# Nanobody design review: acyl carrier protein

The target is an acyl carrier protein from Streptomycetaceae.

Target sequence: MSTVDETQHTWSSDDPVIVRATAIVAQTLGRDAESLRPESVLADGPGADEEGLANVASLLEMELDIDGLYEDAGDWETVGDILDSVHDQTA

Starting nanobody, numbered sequentially rather than by an antibody scheme: QVQLVESGGGLVQPGGSLRLSCAASGFTISDYLMTWVRQAPGKGPEWIADILQDLTTLRDDSTKGRFTISRDNAKNTLYLQMTSLKPEDTALYYCTALNLPYSGGEPLEKYRGPGTQVTVSS

Backbone model:
């Protein structure tokens, strides 16, 4: 049973930017996109070392034409943290 | 040398159809995230659709059902099939290609073409 998520996200899971970001995260980290949830812990799967998360930030910034993700990447612990950062930087 | 060249734009009446092409050279499009984007005068870029390496497609909901992204790997060409065109679809349409490194060691590169103009006018 998954732990209860106490945090309320301000984005919708069917927002196109969130859907695109999730697919990019999954492919960059070598994860199955269908299994990723906002509560998924990055350290529990492959690819989420410091370099891997910096690569995620770079890909998202370039593809979504945003910036500011590098500053957040050191604090990412879950997939939801990445998606929060993306949502905060998109207009 | 990497190059993306769009074609197939032009003047079309409302309700009409166009197929846009994006011919790639210097790289293999099936290894990249391929995207269609449009930009109308005085507006920012508007994402239309992605096609990923595994053929998964993502589309903006507002154009869903009218625009379809596809690719032909043998011709190294990306397509956008546009139907039921409306005056608000008038824009410069261009494709982009993003290398998506599975290991994270390669430099990140994004390529884009000069675009092809689509004008929908009665």

Nothing here is measured in a lab: every structure and outcome is a computed prediction.

## D50Y+L98G+L108Y

Owing to D50Y+L98G+L108Y, the predicted complex weakens greatly. In the starting nanobody, Asp50 of CDR2 forms a salt bridge with target Arg20, while Leu98 and Leu108 of CDR3 both cover target Leu59 and Met62. The candidate cannot be placed reliably. Losing a charge pair while shrinking one leucine and enlarging the other offers several possible causes. The starting design remains the current lead.

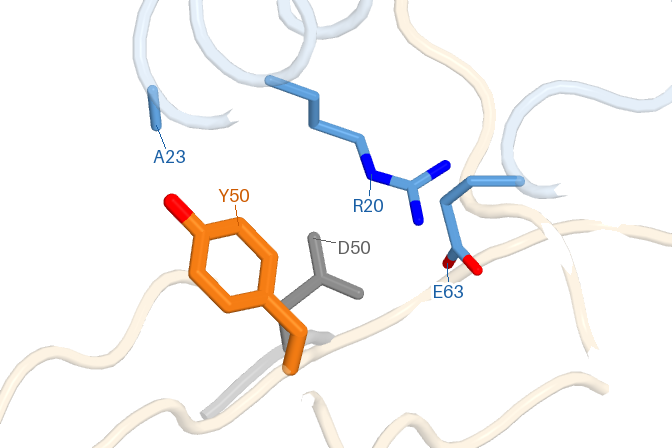
D50Y laid onto the earlier pose, with the old side chain gray, the new one orange and target Arg20, Ala23 and Glu63 blue. Here and below, any dashes link polar atoms that lie close in one sampled model; the discussion ignores those that don't recur across predictions.

## L33D+L58D

The L33D+L58D candidate is predicted to bind far less tightly than the current lead. Binder Leu33 in CDR1 rests against target Glu63, and binder Leu58 in CDR2 grazes target Val19, Arg20 and Ala23. No dependable pose emerges with the aspartates. A new negative charge beside target Glu63 is plausibly repulsive, though the loss of nonpolar surface may also matter.

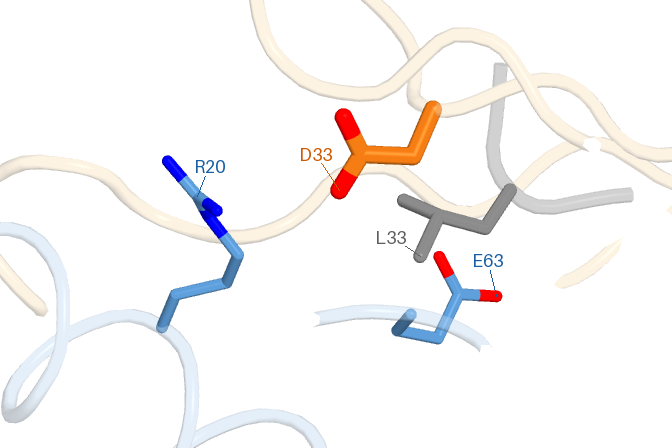
L33D with target Arg20 and Glu63.

## T56S

When T56S is introduced, the modelled complex is weaker. Binder Thr56 in CDR2 has no lasting contact with the target, and serine only removes a methyl group, yet the binding position becomes uncertain. The contacts do not explain this result, and the current lead stands.

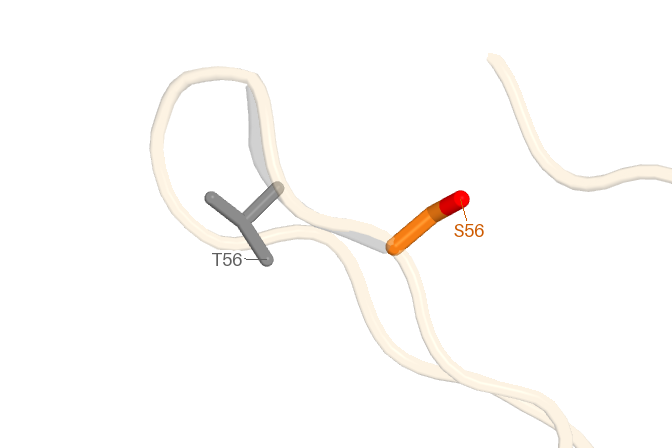
T56S laid onto the earlier pose, with no target residue close enough to draw.

## T35P+L52F+E109I

My read on T35P+L52F+E109I is a large predicted loss in affinity. Binder Thr35 in CDR1 hydrogen-bonds to target Glu63, binder Leu52 in CDR2 lies against target Gln27, and binder Glu109 in CDR3 has no regular partner. The candidate finds no convincing fit. Proline removes a hydrogen-bonding hydroxyl and can distort a strand, making it a reasonable suspect, but the three effects cannot be separated.

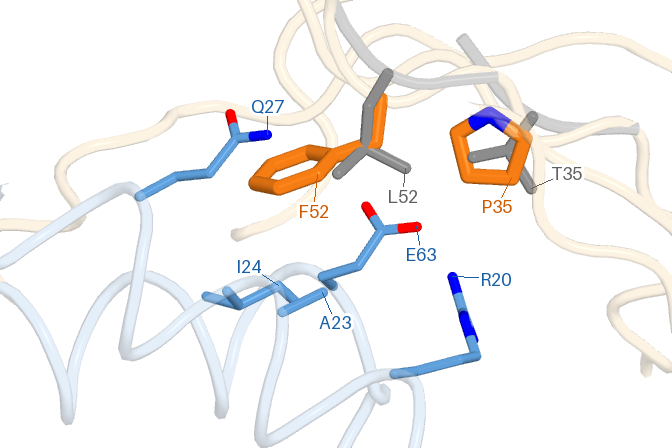
L52F and T35P laid onto the earlier pose, with target Arg20, Ala23, Ile24, Gln27 and Glu63.

## L55Y+L108F

With L55Y+L108F, the computed complex weakens. Binder Leu55 in CDR2 makes no consistent contact, whereas binder Leu108 sits against target Ser58, Leu59 and Met62. A rigid ring may suit that helical patch less well than leucine, but the candidate's placement is too uncertain to tell, and the new tyrosine could contribute.

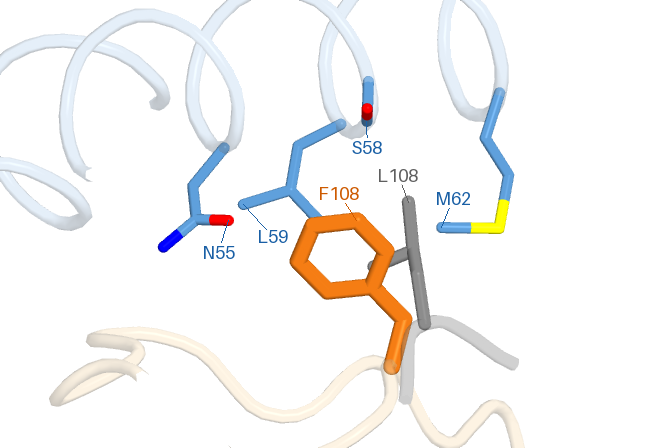
L108F with target Asn55, Ser58, Leu59 and Met62.

## Q53T+L55G+T56S

The Q53T+L55G+T56S candidate is predicted to bind more tightly than the current lead. In CDR2, Gln53 only brushes target Gln27, while its replacement Thr53 hydrogen-bonds to it. Binder positions 55 and 56 have no persistent contact before or after.

A short polar side chain meeting the target's amide is the most visible explanation, although glycine may also help the loop turn. T56S is unfavorable alone, so its cost appears to be outweighed or altered here. All three mutations are carried forward.

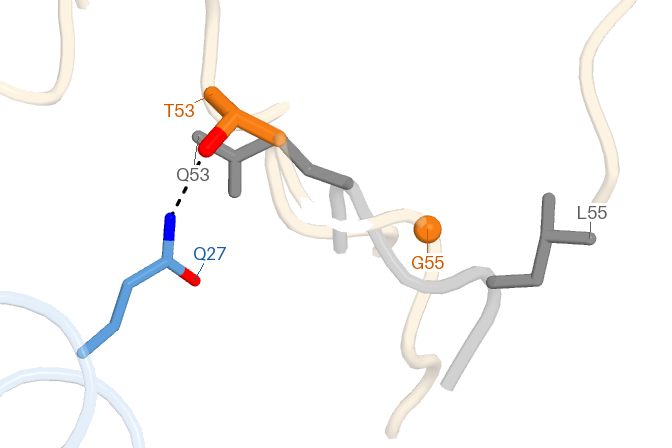
Q53T and L55G with target Gln27.

## L98H+Y102L

When L98H+Y102L is introduced, the predicted complex is much weaker. Binder Leu98 contacts target Leu59, Met62 and Glu63. Also in CDR3, Tyr102 leans on target Leu59 and hydrogen-bonds through its backbone to target Asn55. The candidate has no trustworthy pose, perhaps because a polar histidine and the loss of the tyrosine ring both erode the cover over target Leu59.

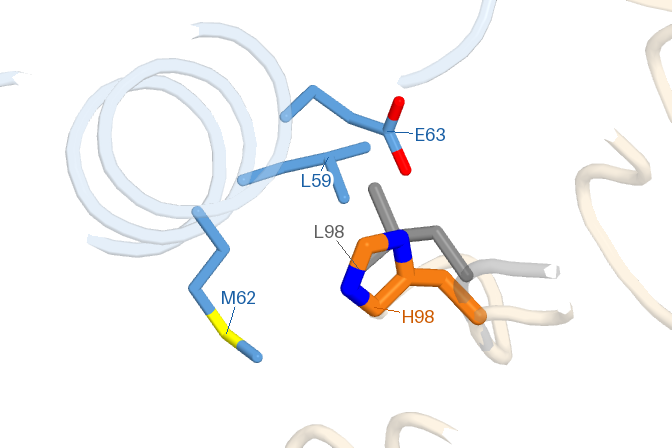
L98H with target Leu59, Met62 and Glu63.

## T53V+Y102A+K110S

I read T53V+Y102A+K110S as a large loss in expected affinity. In the current lead, CDR3 residue Lys110 lies along target Met62 and holds target Glu63 through a salt bridge and a hydrogen bond to its backbone. Serine has neither that reach nor that charge. Valine lacks the hydroxyl of binder Thr53, and alanine lacks the ring of binder Tyr102. Any of these losses could explain why the candidate fails to settle on the target.

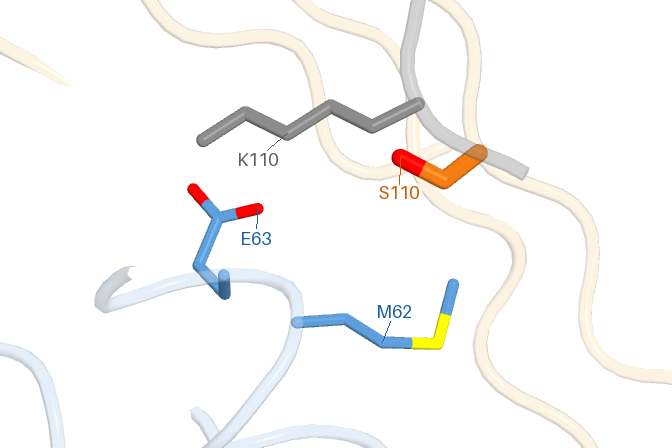
K110S with target Met62 and Glu63.

## L33H+D50Y+D54Q

Owing to L33H+D50Y+D54Q, the modelled complex weakens. The nanobody shifts, and its His33 loses the contact that leucine makes with target Glu63. Binder Tyr50 gives up the salt bridge to target Arg20 and only skims Glu63, while Gln54 in CDR2 trades a faint contact with target Gln27 for one with Thr28.

The hydrogen bond from binder Thr35 to target Glu63 also disappears, as does the contact of framework Trp47 with target Pro16. The shifted pose seems to offer little in return.

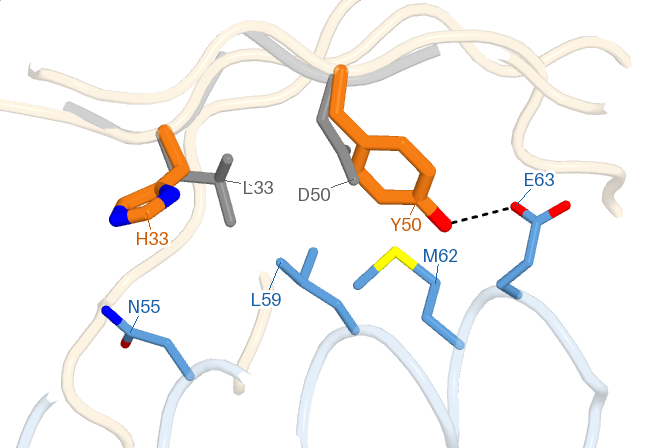
D50Y and L33H, with the old binder laid onto the new pose, beside target Asn55, Leu59, Met62 and Glu63.

## L52K+L58V+L98D

The L52K+L58V+L98D candidate is computed to bind far less tightly than the current lead. Binder Leu52 and Leu58 touch target Gln27 and Val19 respectively, and binder Leu98 meets target Leu59, Met62 and Glu63. The new contacts cannot be assigned. Aspartate looks especially costly, since it would put a negative charge against nonpolar side chains and near another acid, but it is not tested alone.

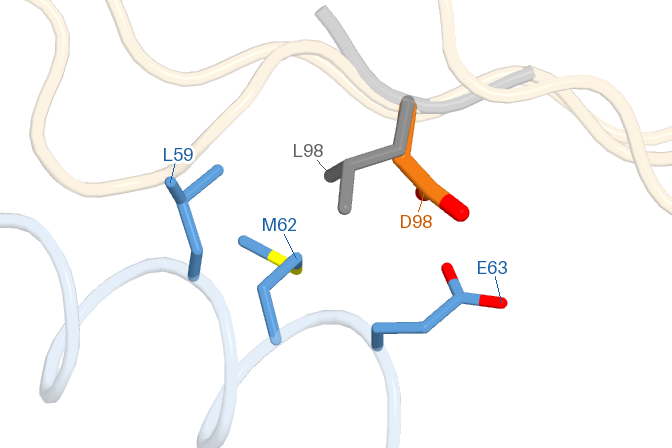
L98D laid onto the earlier pose, with target Leu59, Met62 and Glu63.

## L33F+D50N

Once L33F+D50N is introduced, the predicted complex is far weaker. Binder Asp50 pairs with target Arg20 but also sits near the like charge of target Glu63. Asparagine would remove attraction and repulsion together, while phenylalanine adds bulk where binder Leu33 meets that glutamate. No reliable arrangement results, suggesting that the lost salt bridge, crowding or both outweigh any relief.

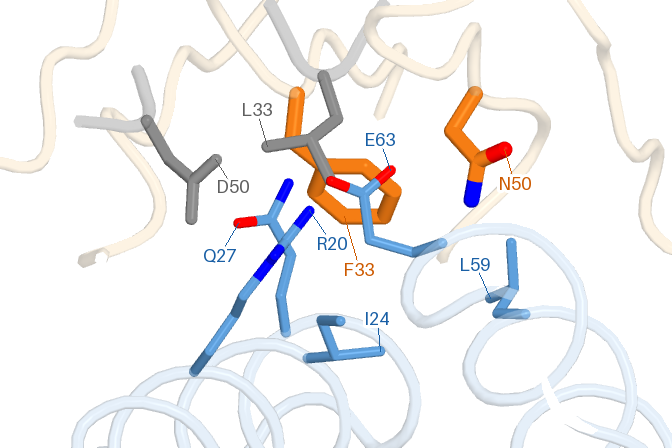
L33F and D50N with target Arg20, Ile24, Gln27, Leu59 and Glu63.

## L52Q

My read on L52Q is a steep drop in predicted affinity. Binder Leu52 rests against target Gln27, and with glutamine in its place the complex has no well-defined geometry. Because this is a single mutation of similar size, polarity is the likely problem. The position seems to need nonpolar surface even though its target neighbor is polar.

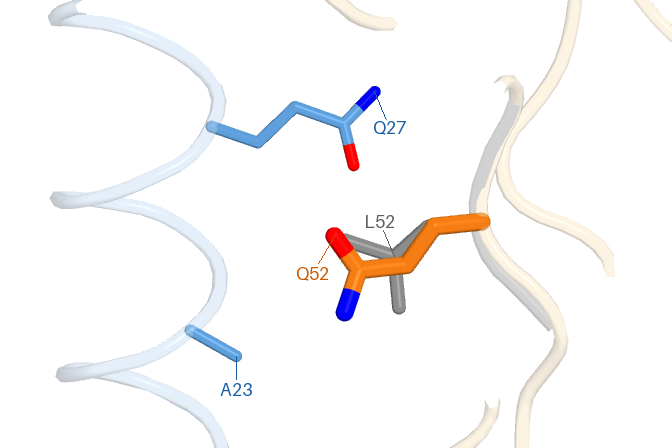
L52Q laid onto the earlier pose, with target Ala23 and Gln27.

## L100M

Owing to L100M, the predicted complex strengthens. This CDR3 residue contacts target Gln27 and Leu59 both before and after, so its partners alone do not explain the gain. Methionine is longer, unbranched and more flexible, and may fit more comfortably between these two helical residues. The mutation joins the current lead.

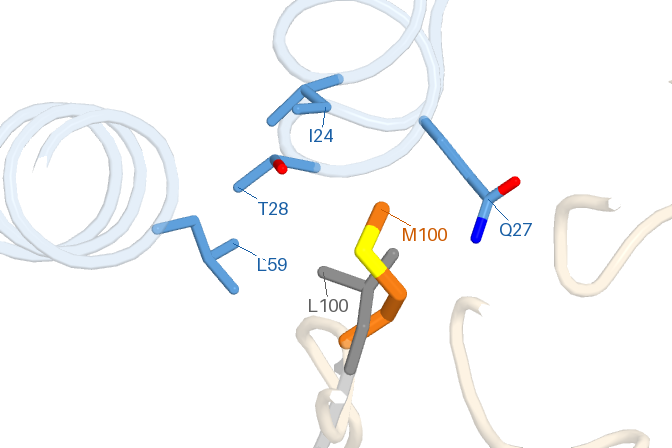
L100M with target Ile24, Gln27, Thr28 and Leu59.

## L52F+P101G

The L52F+P101G candidate is expected to bind more tightly than the current lead. Binder Leu52 by now touches target Ala23 and Gln27, and phenylalanine keeps both while reaching Ile24. In CDR3, Gly101 gives up proline's contact with target Leu59. Binder Met100 also leaves Leu59, while binder Asp54 gains a hydrogen bond to target Gln27.

Broader nonpolar contact, a more flexible CDR3 or both may be responsible. The result also suggests that phenylalanine alone does not account for the loss with T35P+L52F+E109I, although the background differs. Both mutations are carried forward.

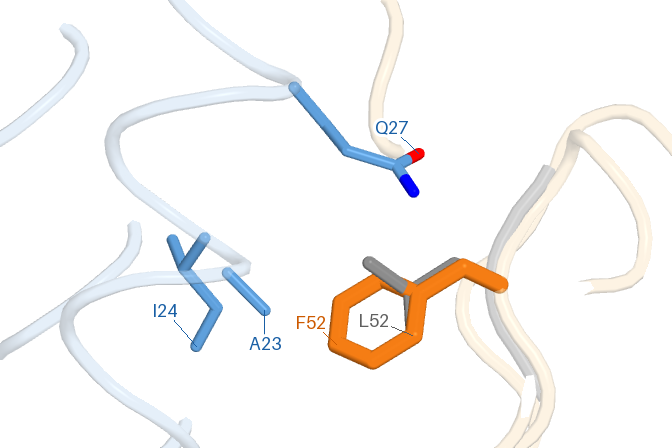
L52F with target Ala23, Ile24 and Gln27.

## D50K+F52Y+D54A

When D50K+F52Y+D54A is introduced, the computed complex is much weaker. With no credible pose, the explanation has to be inferred from the old contacts. Binder Lys50 would face target Arg20 with a like charge, binder Tyr52 would bring a hydroxyl toward target Ala23 and Ile24, and binder Ala54 has no side-chain group to hydrogen-bond with target Gln27.

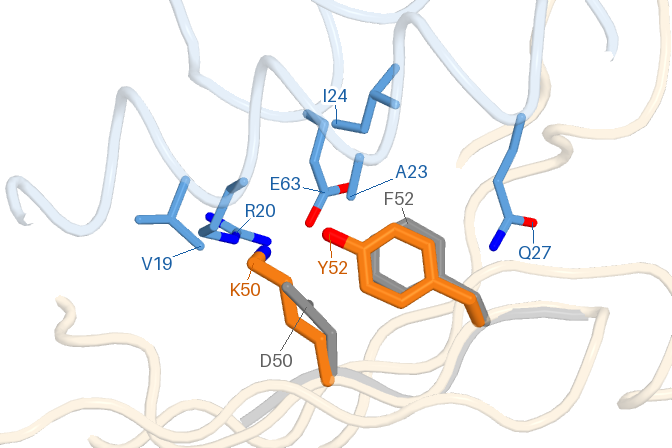
F52Y and D50K laid onto the earlier pose, with target residues including Arg20, Ala23, Ile24 and Gln27.

## L33I+D54R+E109S

I read L33I+D54R+E109S as a large loss in modelled affinity. Binder Leu33 now touches target Ile24 and Glu63, binder Asp54 bonds to target Gln27, and binder Glu109 just reaches target Met62. The candidate's position is unresolved. Isoleucine's branching may fit poorly, or the much longer arginine may disrupt the hydrogen bond, but neither effect is isolated.

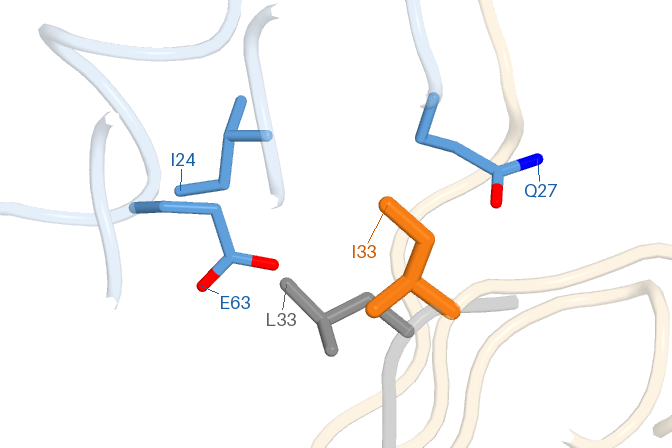
L33I with target Ile24, Gln27 and Glu63.

## M100L+L108F

With M100L+L108F, the predicted complex weakens sharply. Binder Leu100 contacts target Leu59, whereas methionine reaches target Ile24. Binder Phe108 keeps target Leu59 and Met62 but exchanges Ser58 for Asn55, and framework Trp47 loses target Pro16. The pair may seat the nanobody less well. Either could contribute, since one reverses an earlier gain and the other appears in an earlier loss. Neither is kept.

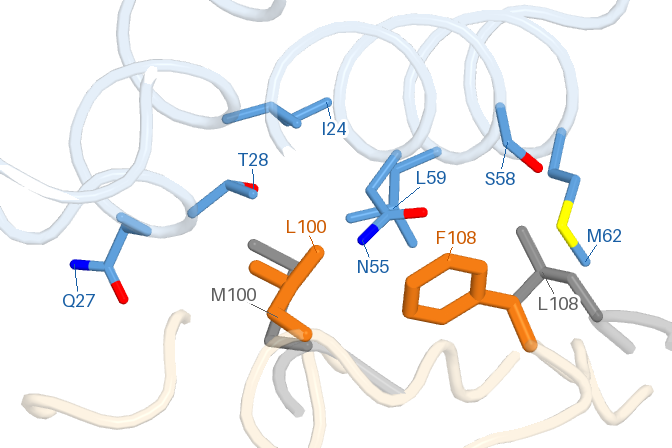
L108F and M100L with target residues including Ile24, Asn55, Ser58, Leu59 and Met62.

## L52F+Q53T+L55G+T56S+L100M+P101G

The best design overall is the L52F+P101G candidate, which carries these six mutations. It is predicted to bind far better than the start, with a confidently modelled interface.

Final sequence: QVQLVESGGGLVQPGGSLRLSCAASGFTISDYLMTWVRQAPGKGPEWIADIFTDGSTLRDDSTKGRFTISRDNAKNTLYLQMTSLKPEDTALYYCTALNMGYSGGEPLEKYRGPGTQVTVSS

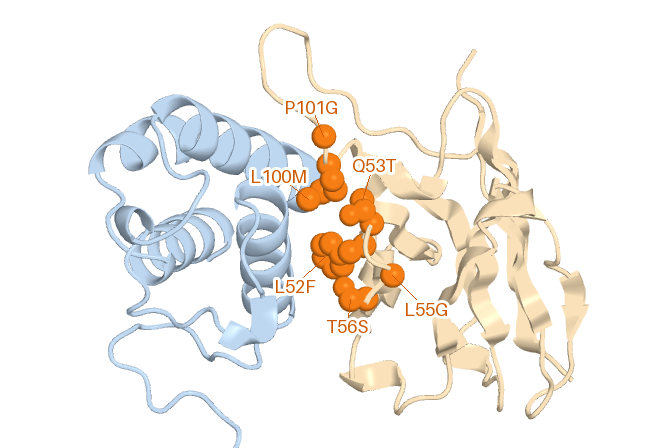
The whole final complex, with the target pale blue, the binder pale orange and side chains that differ from the start as orange spheres.

The predictions favor nonpolar cover over two helical patches. Binder Leu98 and Leu108 lie over target Leu59 and Met62, with binder Tyr102 alongside. Around target Ile24, the favored binder residues are Leu33, an aromatic Phe52 and a flexible Met100. Binder Trp47 and Leu58 extend the contact toward target Pro16, Val19 and Arg20.

They also favor specific polar partners: an acid at binder position 50 for target Arg20, binder Thr35 and Lys110 for target Glu63, and short hydrogen-bonding side chains at binder positions 53 and 54 for target Gln27.

The clearest things to avoid are glutamine at binder position 52 and T56S on its own. Candidates also fare worse in prediction when they replace binder Asp50 or Leu33, make position 98 tiny or polar, or put an aromatic ring at 108, although those warnings rest on combined mutations.